# Reading a minibinder interface on a phosphatidylethanolamine-binding protein

The target, a phosphatidylethanolamine-binding protein from Pseudomonadota: MVHRDGEPTMTFRPALMAALLLAASPAEAFELHSPDFTEKSPIPTRNVFSGFGCTGGNQSPALSWSAPPAGTRSFAITIYDPDAPTGSGWWHWVVFNLPADTRGLPAGAGDGAKPKLPAGAVQSRTDYGTPGYGGPCPPQGDEPHRYVVTVHALKVDSLSLPPEPSAAMVGFNLNAASLGKASLTARYGR

The starting design, a 63-residue minibinder: MRKTDAEKDAEYLVRMFQSIVAAEPEYRSPEGRAELFDELAAIFALNFPGFDEELALRLVEAS

This is the structural model for those sequences.
């Protein structure tokens, strides 16, 4: 008498394999984006410094970020030129104490006189000597300088610093409090 | 062998100075050059510990 097939003897279903692959998808990485500072194009004139022979608009770039590390309590933004051959490069913008629910800054947020920042945010002095965004103005004839934009996810609600800290001092303290960073690099030369 | 931070900062001030003078004619007179140097030196002294203003001035005058 023939054996009765009373139960499935297989077997894999393609849909089950697809579901397992989707369930194994990696978590999103902490990412930083800008429509203004892109890796493939020179920094637009609207973001270039106004002064010292540069005739730009001095507007801070629009920024957005996603998927910050768990446990983030505040953010900071830095824009730093490592190609300025000083003892500490050239710091163009430093903002800290951004609230933990912050996910971006609009174009022009870093204006020295009329900032568009969340309550509690602080702008340090840049290497131009004053708080607020100061755009690229590398010496004429240099190879294009790199301008590294970094969002820092911090494990503290706020940084406690002396009055009027330099950008480099703030940058040092960001590293001590960092849970993670996301960066992009844009270039400008003249 | 290695340049000090003071030497690097003074040299970068000179590069900024030369670039600005090339771009802005009002800084090309002796008075304009002196005003520009004073402005840059104040910025560098504020931001770069150990900035050597005398070195920077000598380098600007030699350029």
């Amino acid at each position: 008498m023939v054996h009765r097939d009373g139960e499935p003897t297989m077997t894999f279903r393609p849909a089950l394999m697809a579901a397992l692959l989707l369930a194994a998808s990696p978590a999103e990485a902490f990412e930083l984006h800008s429509p203004d500072f892109t890796e493939k194009s020179p920094i637009p004139t609207r973001n270039v410094f106004s002064g010292f022979g540069c005739t730009g608009g001095n507007q801070s770039p629009a920024l957005s970020w996603s998927a910050p590390p768990a446990g983030t309590r505040s953010f900071a933004i830095t824009i730093y030129d490592p190609d300025a051959p000083t003892g500490s490069g050239w710091w163009h913008w430093v903002v800290f104490n951004l609230p933990a629910d912050t996910r971006g800054l609009p174009a022009g947020a870093g204006d020295g006189a009329k900032p568009k920042l969340p309550a509690g945010a602080v702008q340090s002095r840049t290497d131009y000597g004053t708080p607020g965004y100061g755009g690229p103005c590398p010496p004429q004839g240099d190879e294009p300088h790199r301008y590294v934009v970094t969002v820092h996810a911090l494990k503290v609600d706020s940084l406690s610093l002396p009055p009027e800290p330099s950008a480099a001092m703030v940058g040092f303290n960001l590293n001590a409090a960092s849970l993670g960073k996301a960066s992009l690099t844009a270039r400008y030369g003249r | 062998m290695r340049k000090t931070d003071a030497e690097k900062d003074a040299e970068y001030l000179v590069r900024m100075f030369q670039s600005i003078v090339a771009a802005e004619p009002e800084y090309r007179s002796p008075e304009g050059r002196a005003e520009l140097f004073d402005e840059l030196a104040a910025i560098f002294a504020l931001n770069f510990p150990g900035f050597d203003e005398e070195l920077a001035l000598r380098l600007v005058e030699a350029s």

The target site is mostly loops, including Phe52 and Gly53, Ala84 to Gly89, Arg125 to Gly129, and Pro138 to Asp142, with Trp90 on a strand. The binder meets it with two helices and their adjoining loops.

All structures here are predicted, and each verdict on binding is computed from them, not measured. Each step alters the parent, the best design so far. Swapped residues always belong to the binder, and the partners they touch to the target.

## Step 1

In helix 1, Arg15 forms a salt bridge with target Asp142, and Ala22 grazes Gln140. What does R15I + A22E do?

Result: The variant is expected to be a much weaker binder, with no reliable placement on the target. Isoleucine cannot form the bridge, and Glu22 may add unwelcome negative charge.

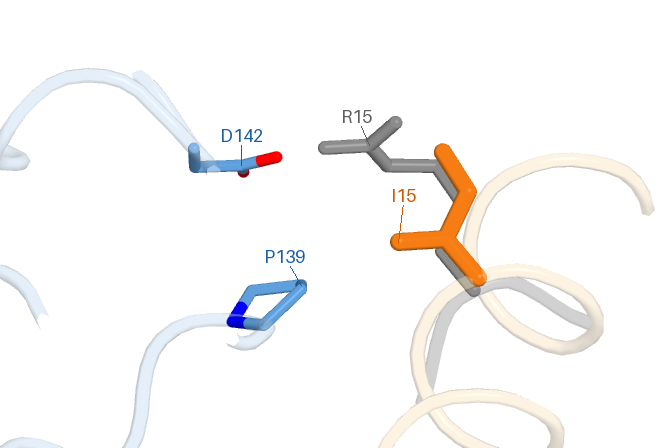
R15I near Pro139 and Asp142, with old side chains gray, new ones orange and target residues blue. The close-ups each come from a single predicted structure, whose polar contacts are dashed; some don't hold up in repeat predictions, and the text doesn't count them.

## Step 2

Arg15 pairs with target Asp142, while Phe48, after helix 2, rests on Thr86, Trp90 and Asp127. How does R15W + F48I fare?

Result: Predicted affinity is far lower, and the binding position is uncertain. Losing either the charge pair or the aromatic packing could explain it.

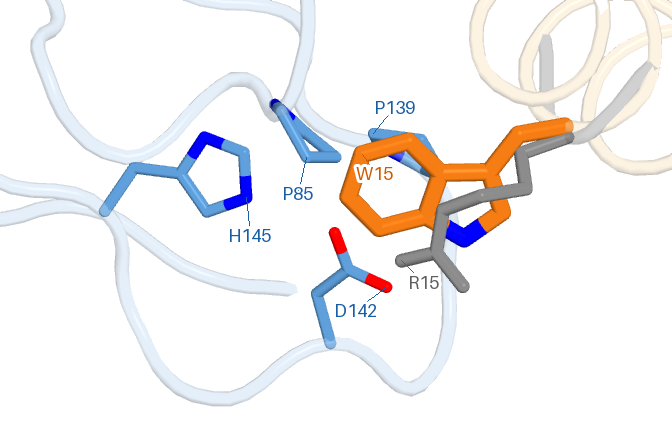
R15W overlaid on the parent's pose, near Pro139, Asp142 and His145.

## Step 3

On helix 1, Asp5 touches target Gly87, and Tyr12 nestles against Ala84, Pro85, Thr86, Trp90 and Pro139. What follows from D5H + Y12W?

Result: The pair is predicted to be severely damaging, leaving no dependable complex. Tryptophan may be too bulky for the tyrosine's niche, though His5 could contribute.

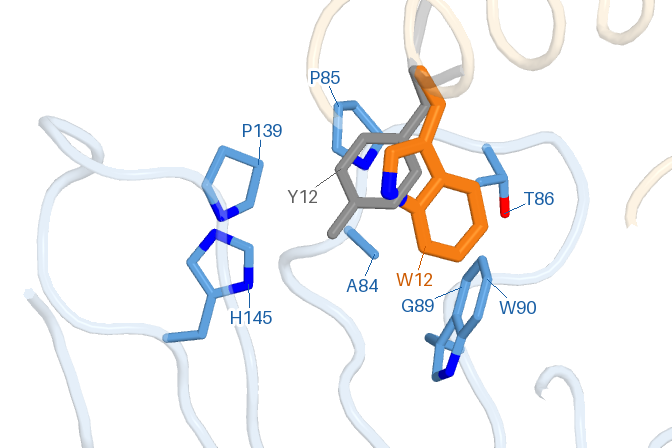
Y12W overlaid on the parent's pose, among Pro85, Thr86, Trp90 and Pro139.

## Step 4

In helix 2, Ile43 lies against target Phe52 and Tyr128, Ala45 has no lasting partner, and Asn47 hydrogen-bonds to Arg125 and the Asp127 backbone. What about I43M + A45R + N47S?

Result: This design is predicted to bind far more weakly. Without a trustworthy pose, contacts cannot show which swap is responsible.

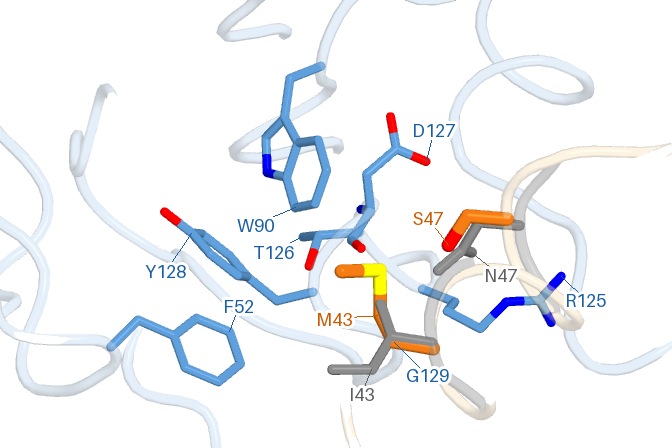
I43M and N47S overlaid on the parent's pose, near Phe52, Arg125, Asp127 and Tyr128.

## Step 5

Loop residue Glu24 hydrogen-bonds to the target's Gly53 backbone, Asn47 links Arg125 and Asp127, and terminal Ser63 makes no regular contact. How does E24N + N47R + S63Q compare?

Result: The combination is computed to be highly unfavorable, with no settled pose. Arg47 might repel target Arg125, and the shorter Asn24 might not reach Gly53.

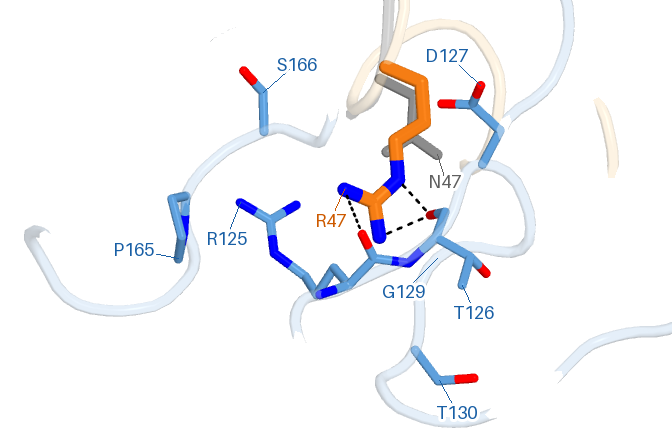
N47R with target Arg125, Asp127 and Gly129.

## Step 6

Asp5 contacts target Gly87, Ala23 on helix 1 skims Gly53, and Ile43 meets Phe52 and Tyr128. What happens with D5A + A23G + I43W?

Result: Predicted affinity is much lower, and docking is unreliable. Tryptophan could crowd the target's rings, while glycine could loosen the helix.

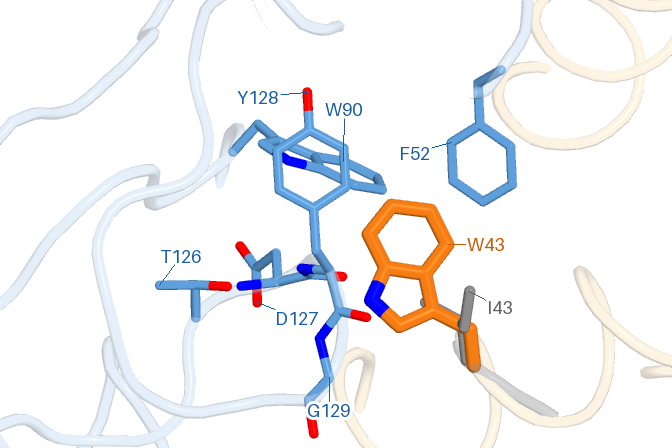
I43W overlaid on the parent's pose, near Phe52, Trp90 and Tyr128.

## Step 7

Ser19 in helix 1 touches target Pro139 and hydrogen-bonds to Arg190 and the Gln140 backbone. Asn47 bonds to Arg125 and Asp127. What is the effect of S19A + N47Y?

Result: A far weaker binder is expected, with no clear placement. Alanine lacks the serine's hydroxyl, and tyrosine may be oversized for position 47.

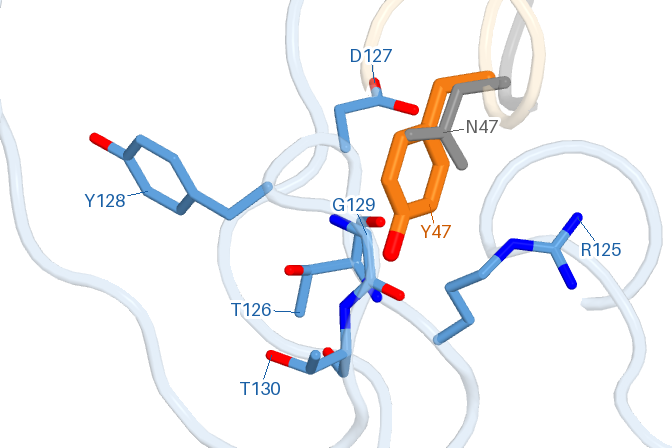
N47Y overlaid on the parent's pose, beside target Arg125 to Thr130.

## Step 8

Along helix 1, Arg15 reaches target Asp142, Ser19 bonds to Gln140 and Arg190, and Ile20 leans on Phe52. Where does R15M + S19P + I20V lead?

Result: These swaps are predicted to be very damaging, and no convincing pose emerges. Methionine gives up the salt bridge, and proline probably distorts the helix.

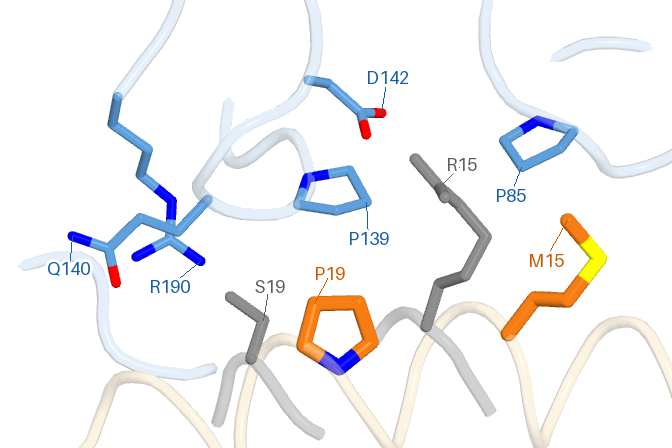
S19P and R15M near Pro139, Gln140, Asp142 and Arg190.

## Step 9

Tyr12 fills the niche around target Pro85 and Trp90, and Arg15 pairs with Asp142. How does Y12I + R15W do?

Result: The variant is predicted to bind much more weakly, again without a reliable pose. It surrenders both a broad ring and a charge, so neither can be singled out.

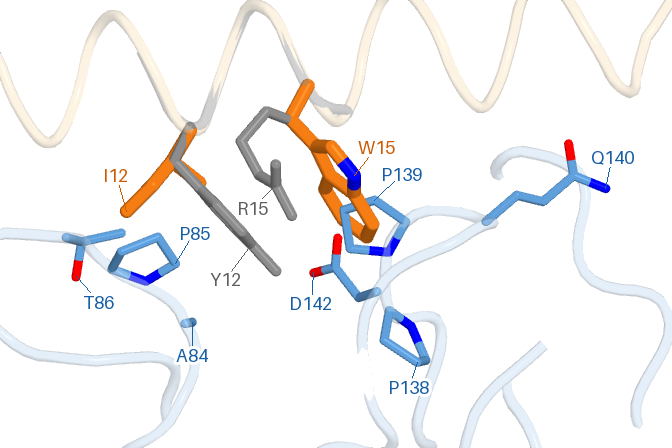
Y12I and R15W overlaid on the parent's pose, near Pro85, Pro139 and Asp142.

## Step 10

Ile20 and Ile43 both touch target Phe52, and Ile43 also meets Tyr128. Ala42 in helix 2 has no consistent partner. What comes of I20T + A42S + I43M?

Result: This design is expected to be a stronger binder and becomes the parent, carrying all three swaps forward. Thr20 still contacts Phe52 and adds a hydrogen bond to its backbone. Met43 keeps both partners and reaches Trp90, while Ser42 stays out of contact. Binder Leu36 now touches Phe52, though Ser19 loses Pro139 and Arg190.

Threonine's hydroxyl and methionine's flexible reach plausibly help, but neither is tested alone. Since I43M also appears in step 4, its companions evidently matter.

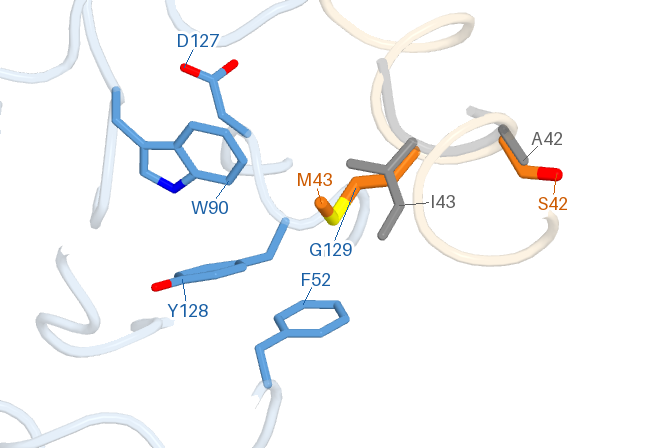
I43M and A42S near Phe52, Trp90 and Tyr128.

## Step 11

Tyr27, in the loop between the helices, has no stable target contact. Asn47 bonds to target Arg125 and the Asp127 backbone. What does Y27R + N47S bring?

Result: Predicted affinity is higher, and both swaps pass into the new parent. Ser47 drops the Arg125 bond but hydrogen-bonds to both the backbone and side chain of Asp127, a natural partner for a hydroxyl. Arg27 makes no steady contact, so contacts cannot explain any share it has in the gain.

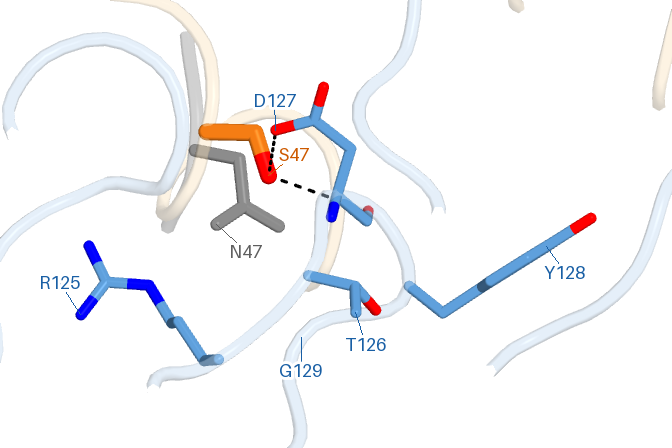
N47S with target Arg125, Asp127 and Tyr128.

## Step 12

Glu24 bonds to the target's Gly53 backbone, and Phe48 sits against Thr86, Trp90 and Asp127. How does E24W + F48R turn out?

Result: The pair is computed to be strongly unfavorable, and the pose becomes doubtful. Arginine may be a poor replacement for a ring beside Trp90, and Trp24 may forfeit the Gly53 bond.

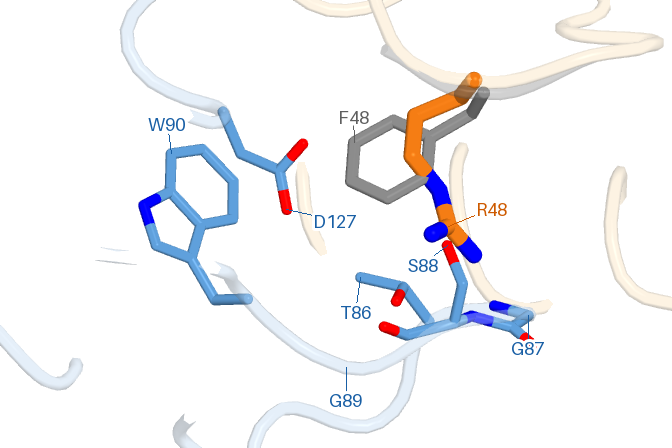
F48R overlaid on the parent's pose, near Thr86, Trp90 and Asp127.

## Step 13

Ala45 has no regular partner, and Ser47 bonds to target Asp127. What is the verdict on A45S + S47N?

Result: The swaps are predicted to be tolerated, with essentially no change, so the parent stays. Asn47 trades the Asp127 side-chain bond for Arg125, and Ser45 gains no contact. Either small polar residue seems to suit position 47, which cautions against crediting serine alone for step 11.

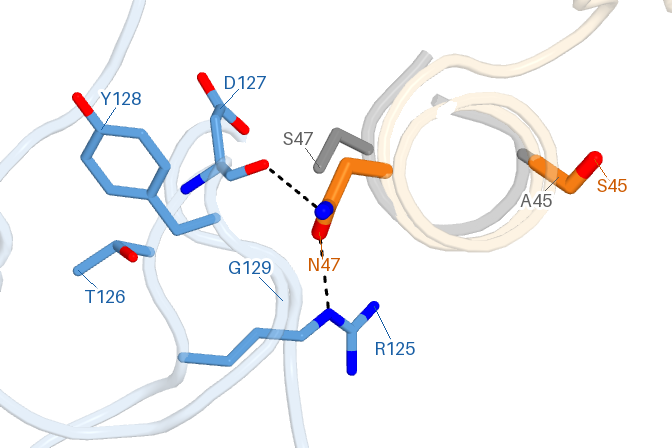
S47N and A45S beside target Arg125 to Gly129.

## Step 14

Asp9 in helix 1 hydrogen-bonds to the target's Gly87 backbone, Ala23 now rests on Gly53, and Glu39 in helix 2 lies against Phe52. What does D9E + A23L + E39S do?

Result: The design is predicted to bind far more weakly. Glu9 touches Thr86 but loses the Gly87 bond, and Ser39 hardly reaches Phe52. Leu23 keeps Gly53, and binder Phe48 picks up Ser88. The lost bond and thinner cover on Phe52 are plausible causes.

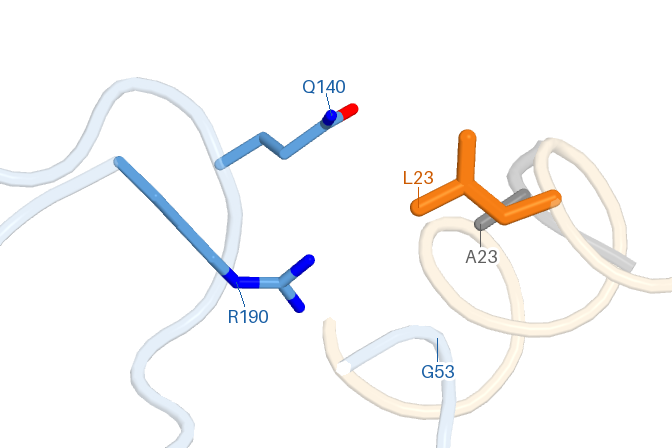
A23L with target Gly53, Gln140 and Arg190.

## Step 15

In helix 2, Leu40 contacts target Phe52, and Leu46 bonds through its backbone to Arg125. Phe48 touches Thr86, Trp90 and Asp127. How does L40Y + L46K + F48V fare?

Result: Predicted affinity is far lower. Tyr40 keeps Phe52, and Lys46 adds a bond to the Gly129 backbone, but Val48 retains only Thr86. Binder Asp5, Lys8 and Asp9 lose their original contacts, while new ones join Asp9 to Thr86, Tyr12 to His145 and Ser47 to Arg125. Weaker packing at position 48 and a shift in helix 1 may outweigh those additions.

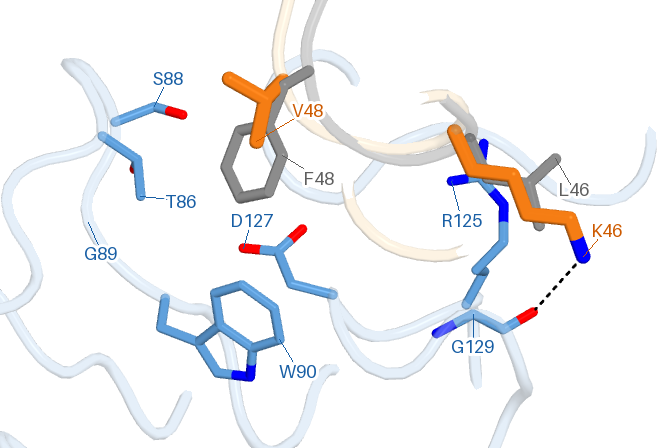
F48V and L46K near Thr86, Trp90, Arg125 and Gly129.

## The final design

The best design comes from step 11 and carries I20T + Y27R + A42S + I43M + N47S. It is predicted to bind far more tightly than the start, with a confidently modelled interface.

Its sequence: MRKTDAEKDAEYLVRMFQSTVAAEPERRSPEGRAELFDELASMFALSFPGFDEELALRLVEAS

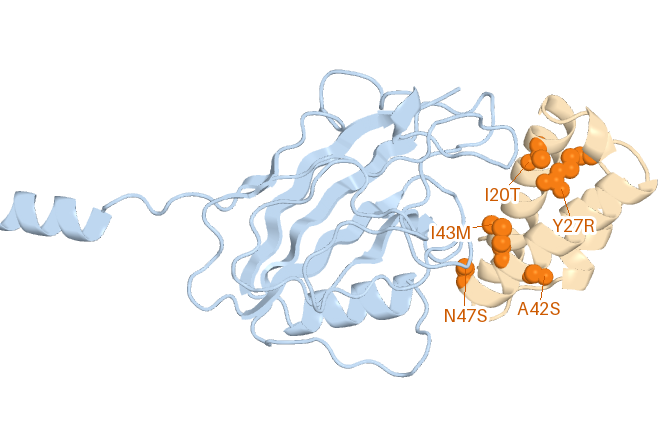
The final complex, with the target pale blue, the binder pale orange and side chains that differ from the start as orange spheres.

## What this target wants

The predictions favor nonpolar cover for the target's Phe52 and Trp90, supplied by binder Met16, Leu36, Leu40, Met43 and Phe44, along with the rings of Tyr12 and Phe48. Around that core, they favor polar partners: Asp9 for Gly87, Arg15 for Asp142, Ser19 for Gln140, Thr20 for the Phe52 backbone, Glu24 for Gly53, and serine or asparagine at 47 for Asp127.

They disfavor designs that replace Tyr12, Arg15 or Phe48, put large residues at 47 or tryptophan at 43, or place proline within helix 1. Because every step combines swaps, these preferences remain inferences about individual positions.